Client: My target is a C2H2-type domain-containing protein: MEGMTHKLRAEYGPQGPAGGVRSWHVVRDEDPATALCGRTMPDDAETRPEQEWGTGLRCCQQCGSLYMHETPHMQGSHPYS

My starting nanobody is: QVQLQESGGGLVQAGDSLRLSCAASGRTSSIFAMGWFRQAPGKEREFVAGIFWGDGSTHYADFVKGRFTISRDNVKNTVYLQMNSLKPEDTAVYYCAALLLYYEGGRYKRERYWGQGTQVTVSS

Folding the sequences together gives this model.
């Protein structure tokens, strides 16, 4: 049984990507179009690996709390389920 | 590989404060985040608050509404939860959790470790 995996995806402001990332959101790998908070992510939104969370990126508060709620509960062995 | 020890729980009255502590030991170099969950009898375990180890950013469940504050001492690998304005609804076993994220064997691995829990009981 494998655990759920996540990515970060960009929300842009009115200036689009040229204006930089307004906020980062968490998506599940199985549904990258919809952030955990419910926001629809554009198909071309920049994607980053989840380990970049907490390295200074400005992240959606709701996504962060939902991510921490739903991450797998396994320990010790390979990180699955 | 990571052991978590909670402390600070107890029986208090509505309106009181408590401060929970959780010290991590063992292979702590891969800690990505630490935080608190809670579980009342007959309910699912729910997220309370978390802190990312890299930049110290914090996240809270909506029900916290500013009443709880998470903080850390990253030298001691210890996370704290200051709980103010406690309500009977906050009665639960509070679990410390550490989320580890590391690269090994050609892939990223995620592990979550739990403490044994500390009981918080808030009487009206």
């Amino acid at each position: 049984m494998e655990g759920m995996t996540h990515k970060l995806r960009a929300e842009y402001g009115p200036q689009g990507p040229a204006g930089g990332v307004r906020s980062w959101h968490v998506v599940r790998d199985e549904d990258p179009a919809t952030a955990l908070c419910g926001r629809t992510m554009p198909d071309d939104a920049e994607t980053r690996p989840e380990q970049e969370w907490g390295t200074g990126l400005r992240c959606c508060q709701q996504c962060g709390s939902l991510y921490m709620h739903e991450t797998p509960h396994m320990q010790g062995s390979h990180p699955y389920s | 590989q990571v052991q978590l020890q909670e402390s600070g729980g107890g029986l208090v009255q509505a309106g009181d404060s408590l401060r929970l502590s959780c010290a991590a030991s063992g292979r702590t170099s891969s800690i990505f985040a630490m935080g608190w969950f809670r579980q009342a009898p007959g309910k699912e375990r729910e997220f309370v608050a978390g802190i990312f180890w890299g930049d110290g950013s914090t996240h809270y469940a909506d029900f916290v509404k500013g009443r709880f504050t998470i903080s850390r001492d990253n030298v001691k690998n210890t996370v704290y939860l200051q709980m103010n304005s406690l309500k009977p609804e906050d009665t639960a076993v509070y679990y410390c959790a550490a989320l580890l994220l590391y690269y090994e064997g050609g892939r990223y691995k995620r592990e979550r470790y739990w403490g044994q829990g500390t009981q918080v009981t808030v009487s009206s």

Where is the site?

Consultant: It spans helices, loops and strands, mostly in the target's latter half. All structures and binding effects here are computed, not measured, and may be mistaken. Numbering is sequential along each chain. Substitutions go into the template, the best binder so far, and only improvements carry forward.

Client: The starting nanobody has no reliable pose. Should His59Tyr/Tyr108Arg/Arg112Thr be considered a downgrade?

Consultant: No, a large predicted upgrade, and our new template. Tyr59 hydrogen-bonds to target Trp53 and rests against Gln61, Gly64 and Met68. Arg108 forms a salt bridge with target Glu50, while Thr112 meets target Pro72 and Gln75. This design cannot separate their contributions.

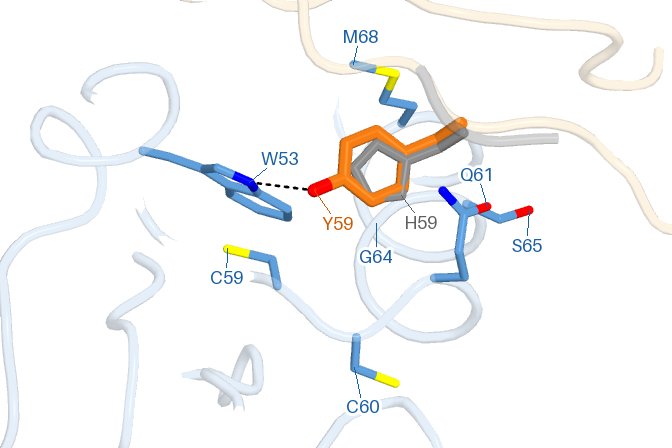
His59Tyr near target Trp53, Gln61 and Met68, with the old side chain gray, the new orange and target residues blue. Dashes in these pictures mark polar contacts in a single prediction; the text counts only contacts that most of the models share.

Client: Binder Phe52 touches target Trp53, Gly54, Tyr67 and Met68. Will Phe52Met engage the target more strongly?

Consultant: Yes, more strongly in the prediction, so it becomes the template. Met52 keeps all but Tyr67, and binder Tyr59 and Tyr60 gain hydrogen bonds. Flexible methionine may let its neighbours settle closer.

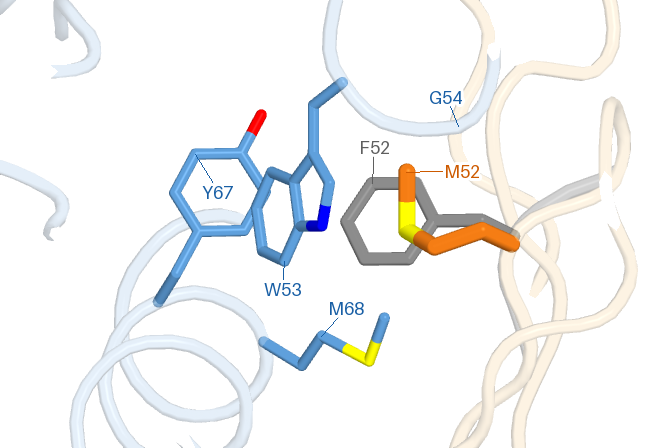
Phe52Met beside target Trp53, Gly54, Tyr67 and Met68.

Client: Binder Arg107 hydrogen-bonds to target Ser77 and touches Pro79. Is binding worse or better with Arg107Phe?

Consultant: Neither; predicted binding is unchanged. Phenylalanine makes no lasting contact, suggesting that arginine's contacts are dispensable.

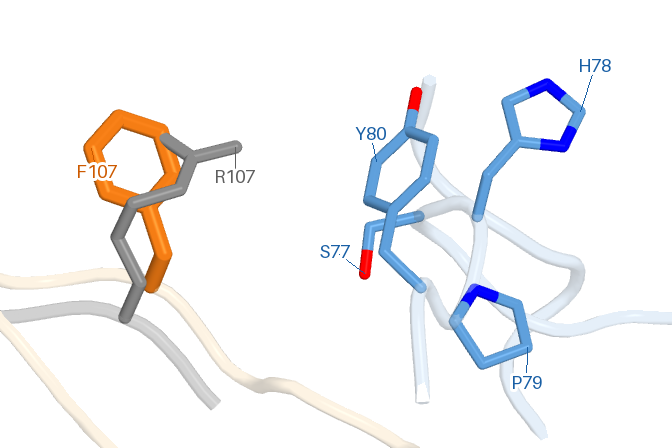
Arg107Phe near target Ser77 and Pro79.

Client: Binder Tyr103 lies against target Tyr80. Is Tyr103Arg predicted to bind more strongly?

Consultant: No, it appears comparable. Arginine keeps that contact and adds a hydrogen bond, which perhaps only replaces one with water.

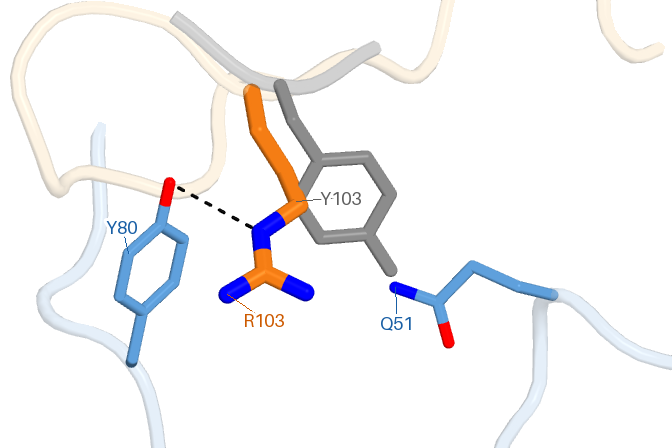
Tyr103Arg near target Gln51 and Tyr80.

Client: Binder Ala33 grazes target Met68. If Ala33Val were the only difference, would binding remain the same?

Consultant: Yes, it is expected to. Valine sits against that methionine, but the added surface seems too small to matter.

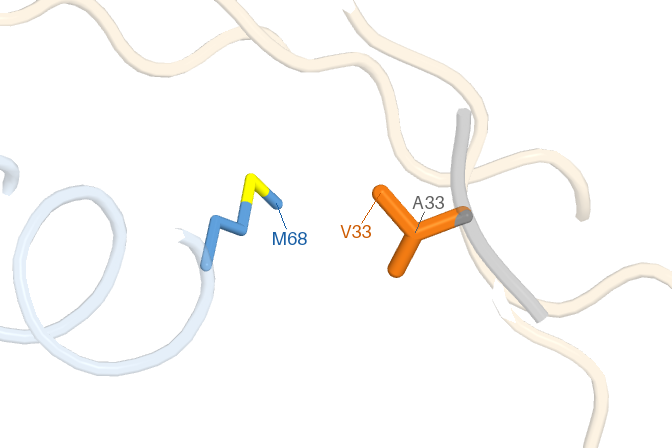
Ala33Val beside target Met68.

Client: Binder Tyr59 hydrogen-bonds to target Trp53 and Cys59, while binder Tyr103 and Gly106 lie by target Tyr80. Is Tyr59Phe/Tyr103Gly/Gly106Glu a downgrade?

Consultant: Yes, a predicted downgrade. Phe59 retains some packing but neither hydrogen bond, Gly103 brushes target Gln51, and Glu106 finds no stable partner. The missing hydroxyl is a plausible cause, though it is not isolated.

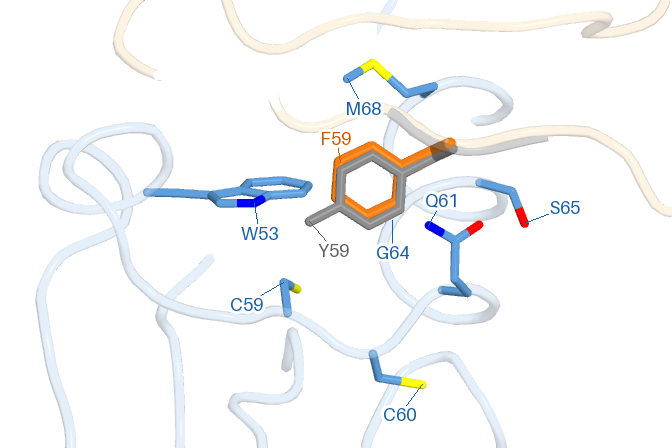
Tyr59Phe near target Trp53, Cys59 and Gln61.

Client: Binder Ser57 touches target Arg58, and binder Glu111 skims target Gln75. Will changing both with that tyrosine, as Ser57Thr/Tyr59Phe/Glu111Asp, strengthen engagement?

Consultant: No, modelled binding is much weaker. Phe59 again lacks the hydrogen bonds, and Thr57 and Asp111 hold no contacts. The steeper drop suggests the accompanying substitutions also matter.

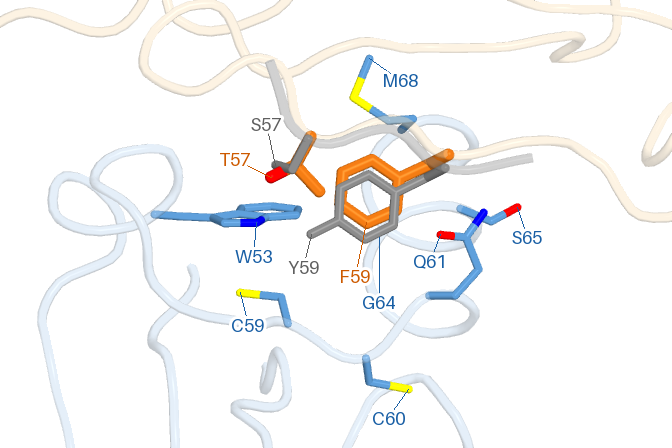
Tyr59Phe and Ser57Thr with target Trp53, Gln61 and Ser65.

Client: Binder Phe32 nestles against target Glu50, Gln51, Trp53 and Tyr67. Is binding worse or better with Phe32Arg?

Consultant: Far worse, by prediction. Arginine manages only a hydrogen bond to the backbone of target Gln51. A charged chain probably cannot replace a ring against this partly aromatic patch.

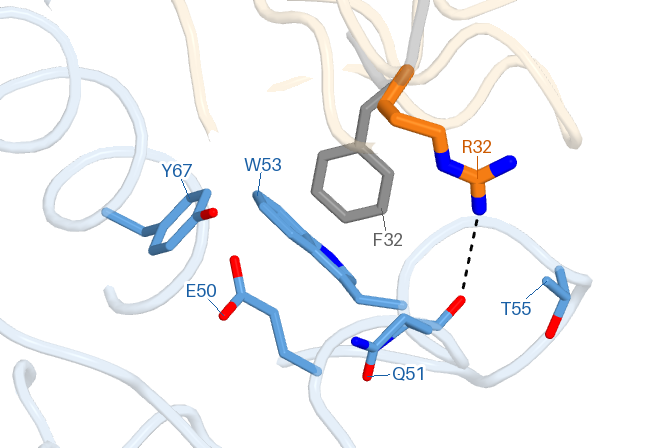
Phe32Arg near target Gln51, Trp53 and Tyr67.

Client: Binder Gly54 grazes target Gly54, binder Tyr59 bonds to target Trp53, and binder Lys109 touches target Ser77. Is Gly54Gln/Tyr59Met/Lys109Asn predicted to bind more strongly?

Consultant: No, it appears far weaker. Gln54 reaches target Thr55, but Asn109 loses contact, and Met59 packs without hydrogen bonds. Losing tyrosine likely contributes, although the blame may be shared.

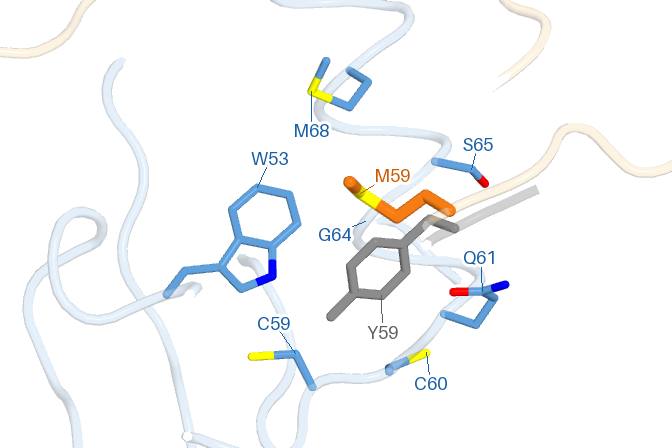
Tyr59Met near target Trp53, Gly64 and Met68.

Client: Binder Phe32 covers that aromatic patch, with Tyr103 and Gly106 near target Tyr80. Would binding remain the same with Phe32Ser/Tyr103Phe/Gly106Ser?

Consultant: No, it is predicted to fall sharply. Ser32 holds no contact, Phe103 moves to target Pro49 and Gln51, and the binder shifts, losing its hydrogen bond to target Trp53. Removing the ring at 32 is my main suspect, given Phe32Arg.

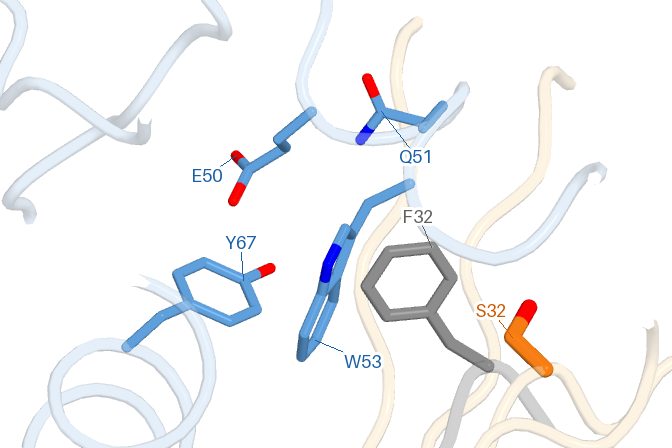
Phe32Ser near target Glu50, Gln51, Trp53 and Tyr67.

Client: Binder Met52, Ser57 and Arg108 meet target Trp53, Arg58 and Glu50, respectively. Should Met52Phe/Ser57Trp/Arg108Ser count as a downgrade?

Consultant: Yes, a large computed downgrade, with a shifted pose. Phe52 and Trp57 keep those partners, but Ser108 trades the salt bridge for a hydrogen bond to target Gln51. Both the lost charge and the reversal at 52 may contribute.

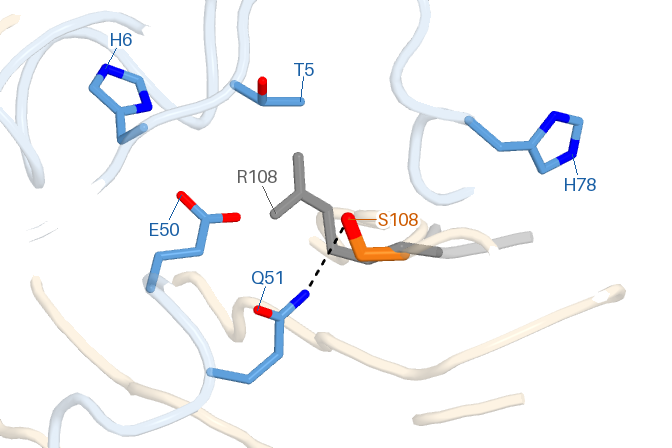
Arg108Ser near target Glu50, Gln51 and His78.

Client: Binder Tyr59 bonds to target Trp53 and the Cys59 backbone. Will Tyr59His alone engage more strongly?

Consultant: No, less strongly in the prediction. Histidine packs similarly but hydrogen-bonds to target Gln61 instead. Tyrosine's longer reach seems to suit this spot, and probably explains part of the first design's gain.

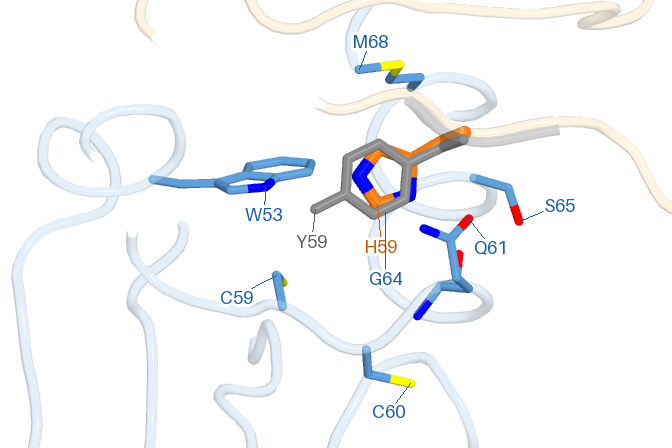
Tyr59His near target Trp53, Cys59 and Gln61.

Client: Binder Arg110 forms a salt bridge with target Glu50 and hydrogen-bonds to Met4, His6 and Gly76. Is binding worse or better with Arg110Thr?

Consultant: Worse, as modelled. Threonine offers just a hydrogen bond to target Gln75, presumably lacking the length and charge to sustain that network.

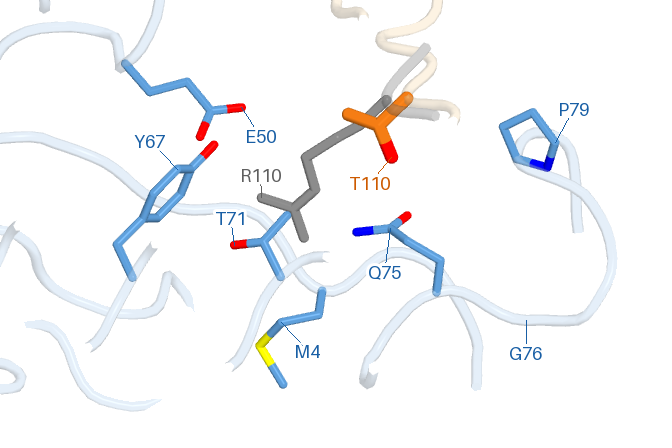
Arg110Thr near target Met4, Glu50 and Gln75.

Client: Binder Thr58 hydrogen-bonds through its backbone to target Gln61. With only Thr58Ser, would binding remain the same?

Consultant: Yes, that is the prediction. Serine preserves the backbone bond, so threonine's methyl group seems unimportant.

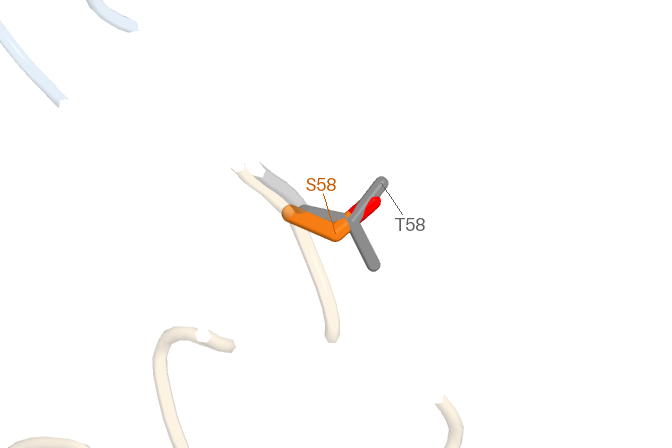
Thr58Ser, with no target residue close enough to draw.

Client: Binder Thr112 rests on target Pro72 and Gln75, bonding to the latter through its own backbone. Is Thr112Asp a downgrade?

Consultant: Yes, a predicted downgrade. Aspartate merely brushes those residues and target Ser77, and the bond disappears. Its charge probably sits poorly against nonpolar proline.

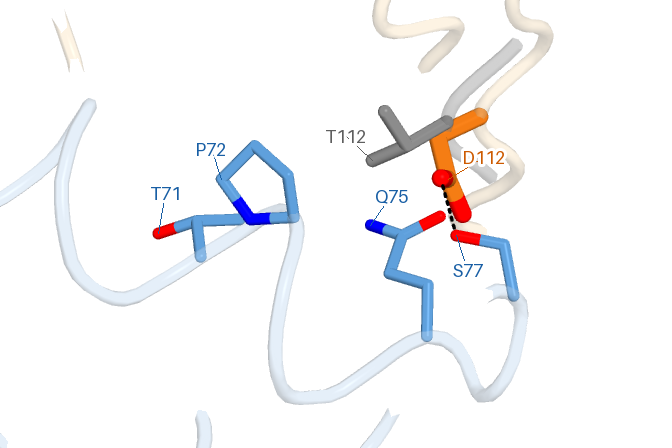
Thr112Asp near target Pro72, Gln75 and Ser77.

Client: Binder Asp55 hydrogen-bonds to the target backbone at Gly54 and Gly56. Will Asp55Ser engage more strongly?

Consultant: No, it is expected to engage less strongly. Only the bond between backbones at target Gly54 survives. Serine may be too short to hold this loop at both points.

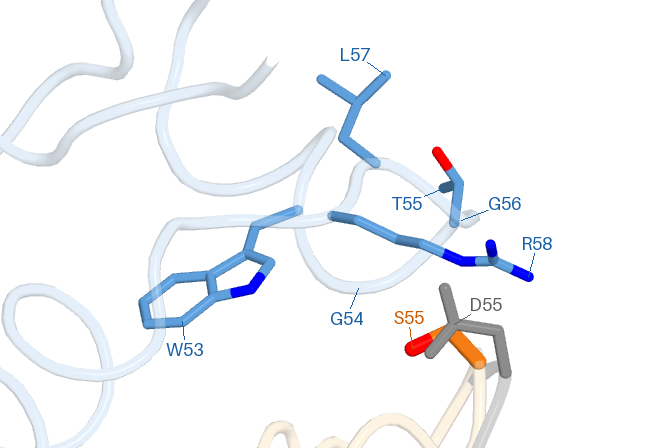
Asp55Ser beside target Gly54, Thr55 and Gly56.

Client: Binder Tyr59 lies among target Trp53, Gln61, Gly64 and Met68. Is binding worse or better with Tyr59Ser?

Consultant: Far worse in the prediction, and no reliable pose remains from which to read contacts. Removing the ring apparently removes an anchor that a hydroxyl alone cannot supply.

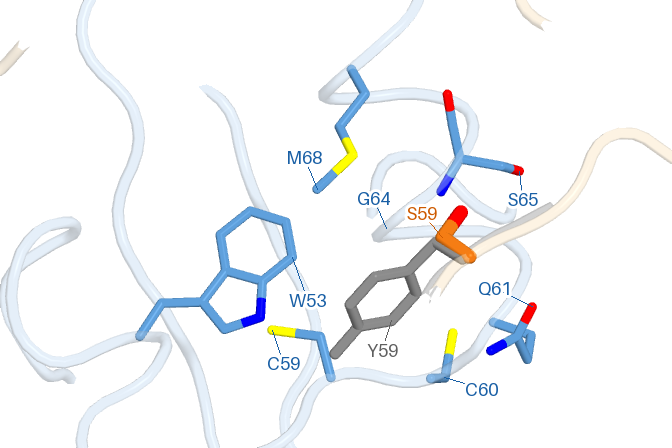
Tyr59Ser laid onto the template's pose, near target Trp53, Gln61 and Met68.

Client: Binder Tyr103 touches target Tyr80. Is Tyr103Phe alone predicted to bind more strongly?

Consultant: No, it appears comparable, although phenylalanine keeps no persistent contact. This position seems tolerant, which points toward the other substitutions in Phe32Ser/Tyr103Phe/Gly106Ser as the source of that loss.

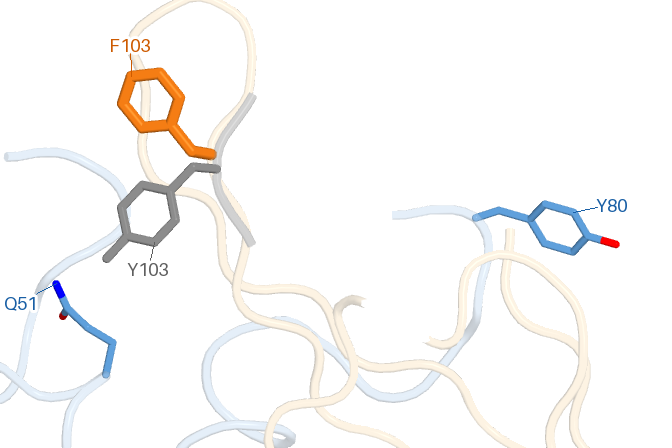
Tyr103Phe near target Gln51 and Tyr80.

Client: Binder Ala33 scarcely reaches target Met68. If Ala33Phe were the only difference, would binding remain the same?

Consultant: No, it is predicted to increase, making this the template. Phe33 lies against target Tyr67, Met68 and Pro72, while binder Leu99 moves from target Tyr67 to Thr71 and Pro72. The ring likely fills hydrophobic space that valine cannot span.

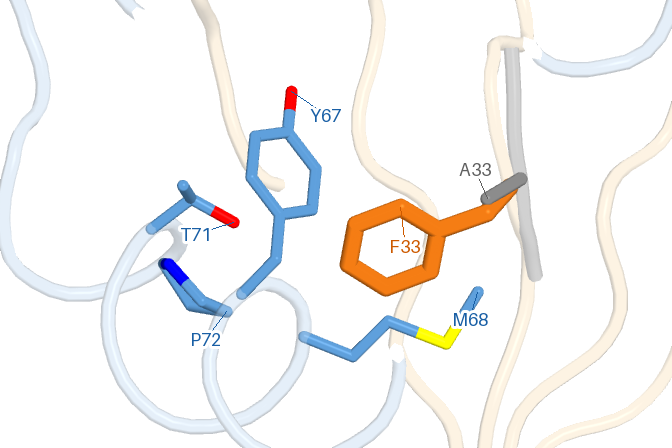
Ala33Phe beside target Tyr67, Met68 and Pro72.

Client: Which design is best overall?

Consultant: The one carrying Ala33Phe/Phe52Met/His59Tyr/Tyr108Arg/Arg112Thr, with a confidently modelled interface and far better predicted binding than the start: QVQLQESGGGLVQAGDSLRLSCAASGRTSSIFFMGWFRQAPGKEREFVAGIMWGDGSTYYADFVKGRFTISRDNVKNTVYLQMNSLKPEDTAVYYCAALLLYYEGGRRKRETYWGQGTQVTVSS

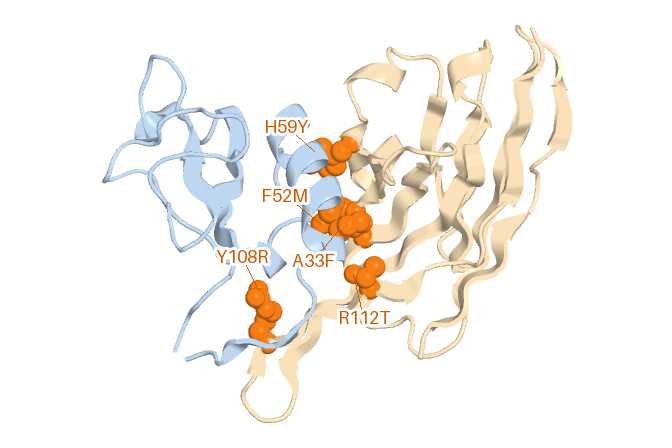
The final complex, with the target pale blue, the binder pale orange and side chains that differ from the start as orange spheres.

Client: What does this target want from a binder?

Consultant: The predictions favor hydrophobic cover over target Trp53, Tyr67, Met68 and Pro72. On the binder, that means phenylalanine at 32 and 33, flexible methionine at 52, and tyrosine at 59 for both packing and hydrogen bonding. Around this core, they favor binder Asp55 against the target's glycine-containing loop, arginines at 108 and 110 facing target Glu50, and threonine at 112 against target Pro72. The case for Arg108 rests only on combined substitutions.

Binder positions 58, 103 and 107 tolerate the single substitutions tried. The predictions argue against replacing Tyr59, removing the ring at 32, shortening Asp55 or the arginines facing target Glu50, and placing aspartate at 112.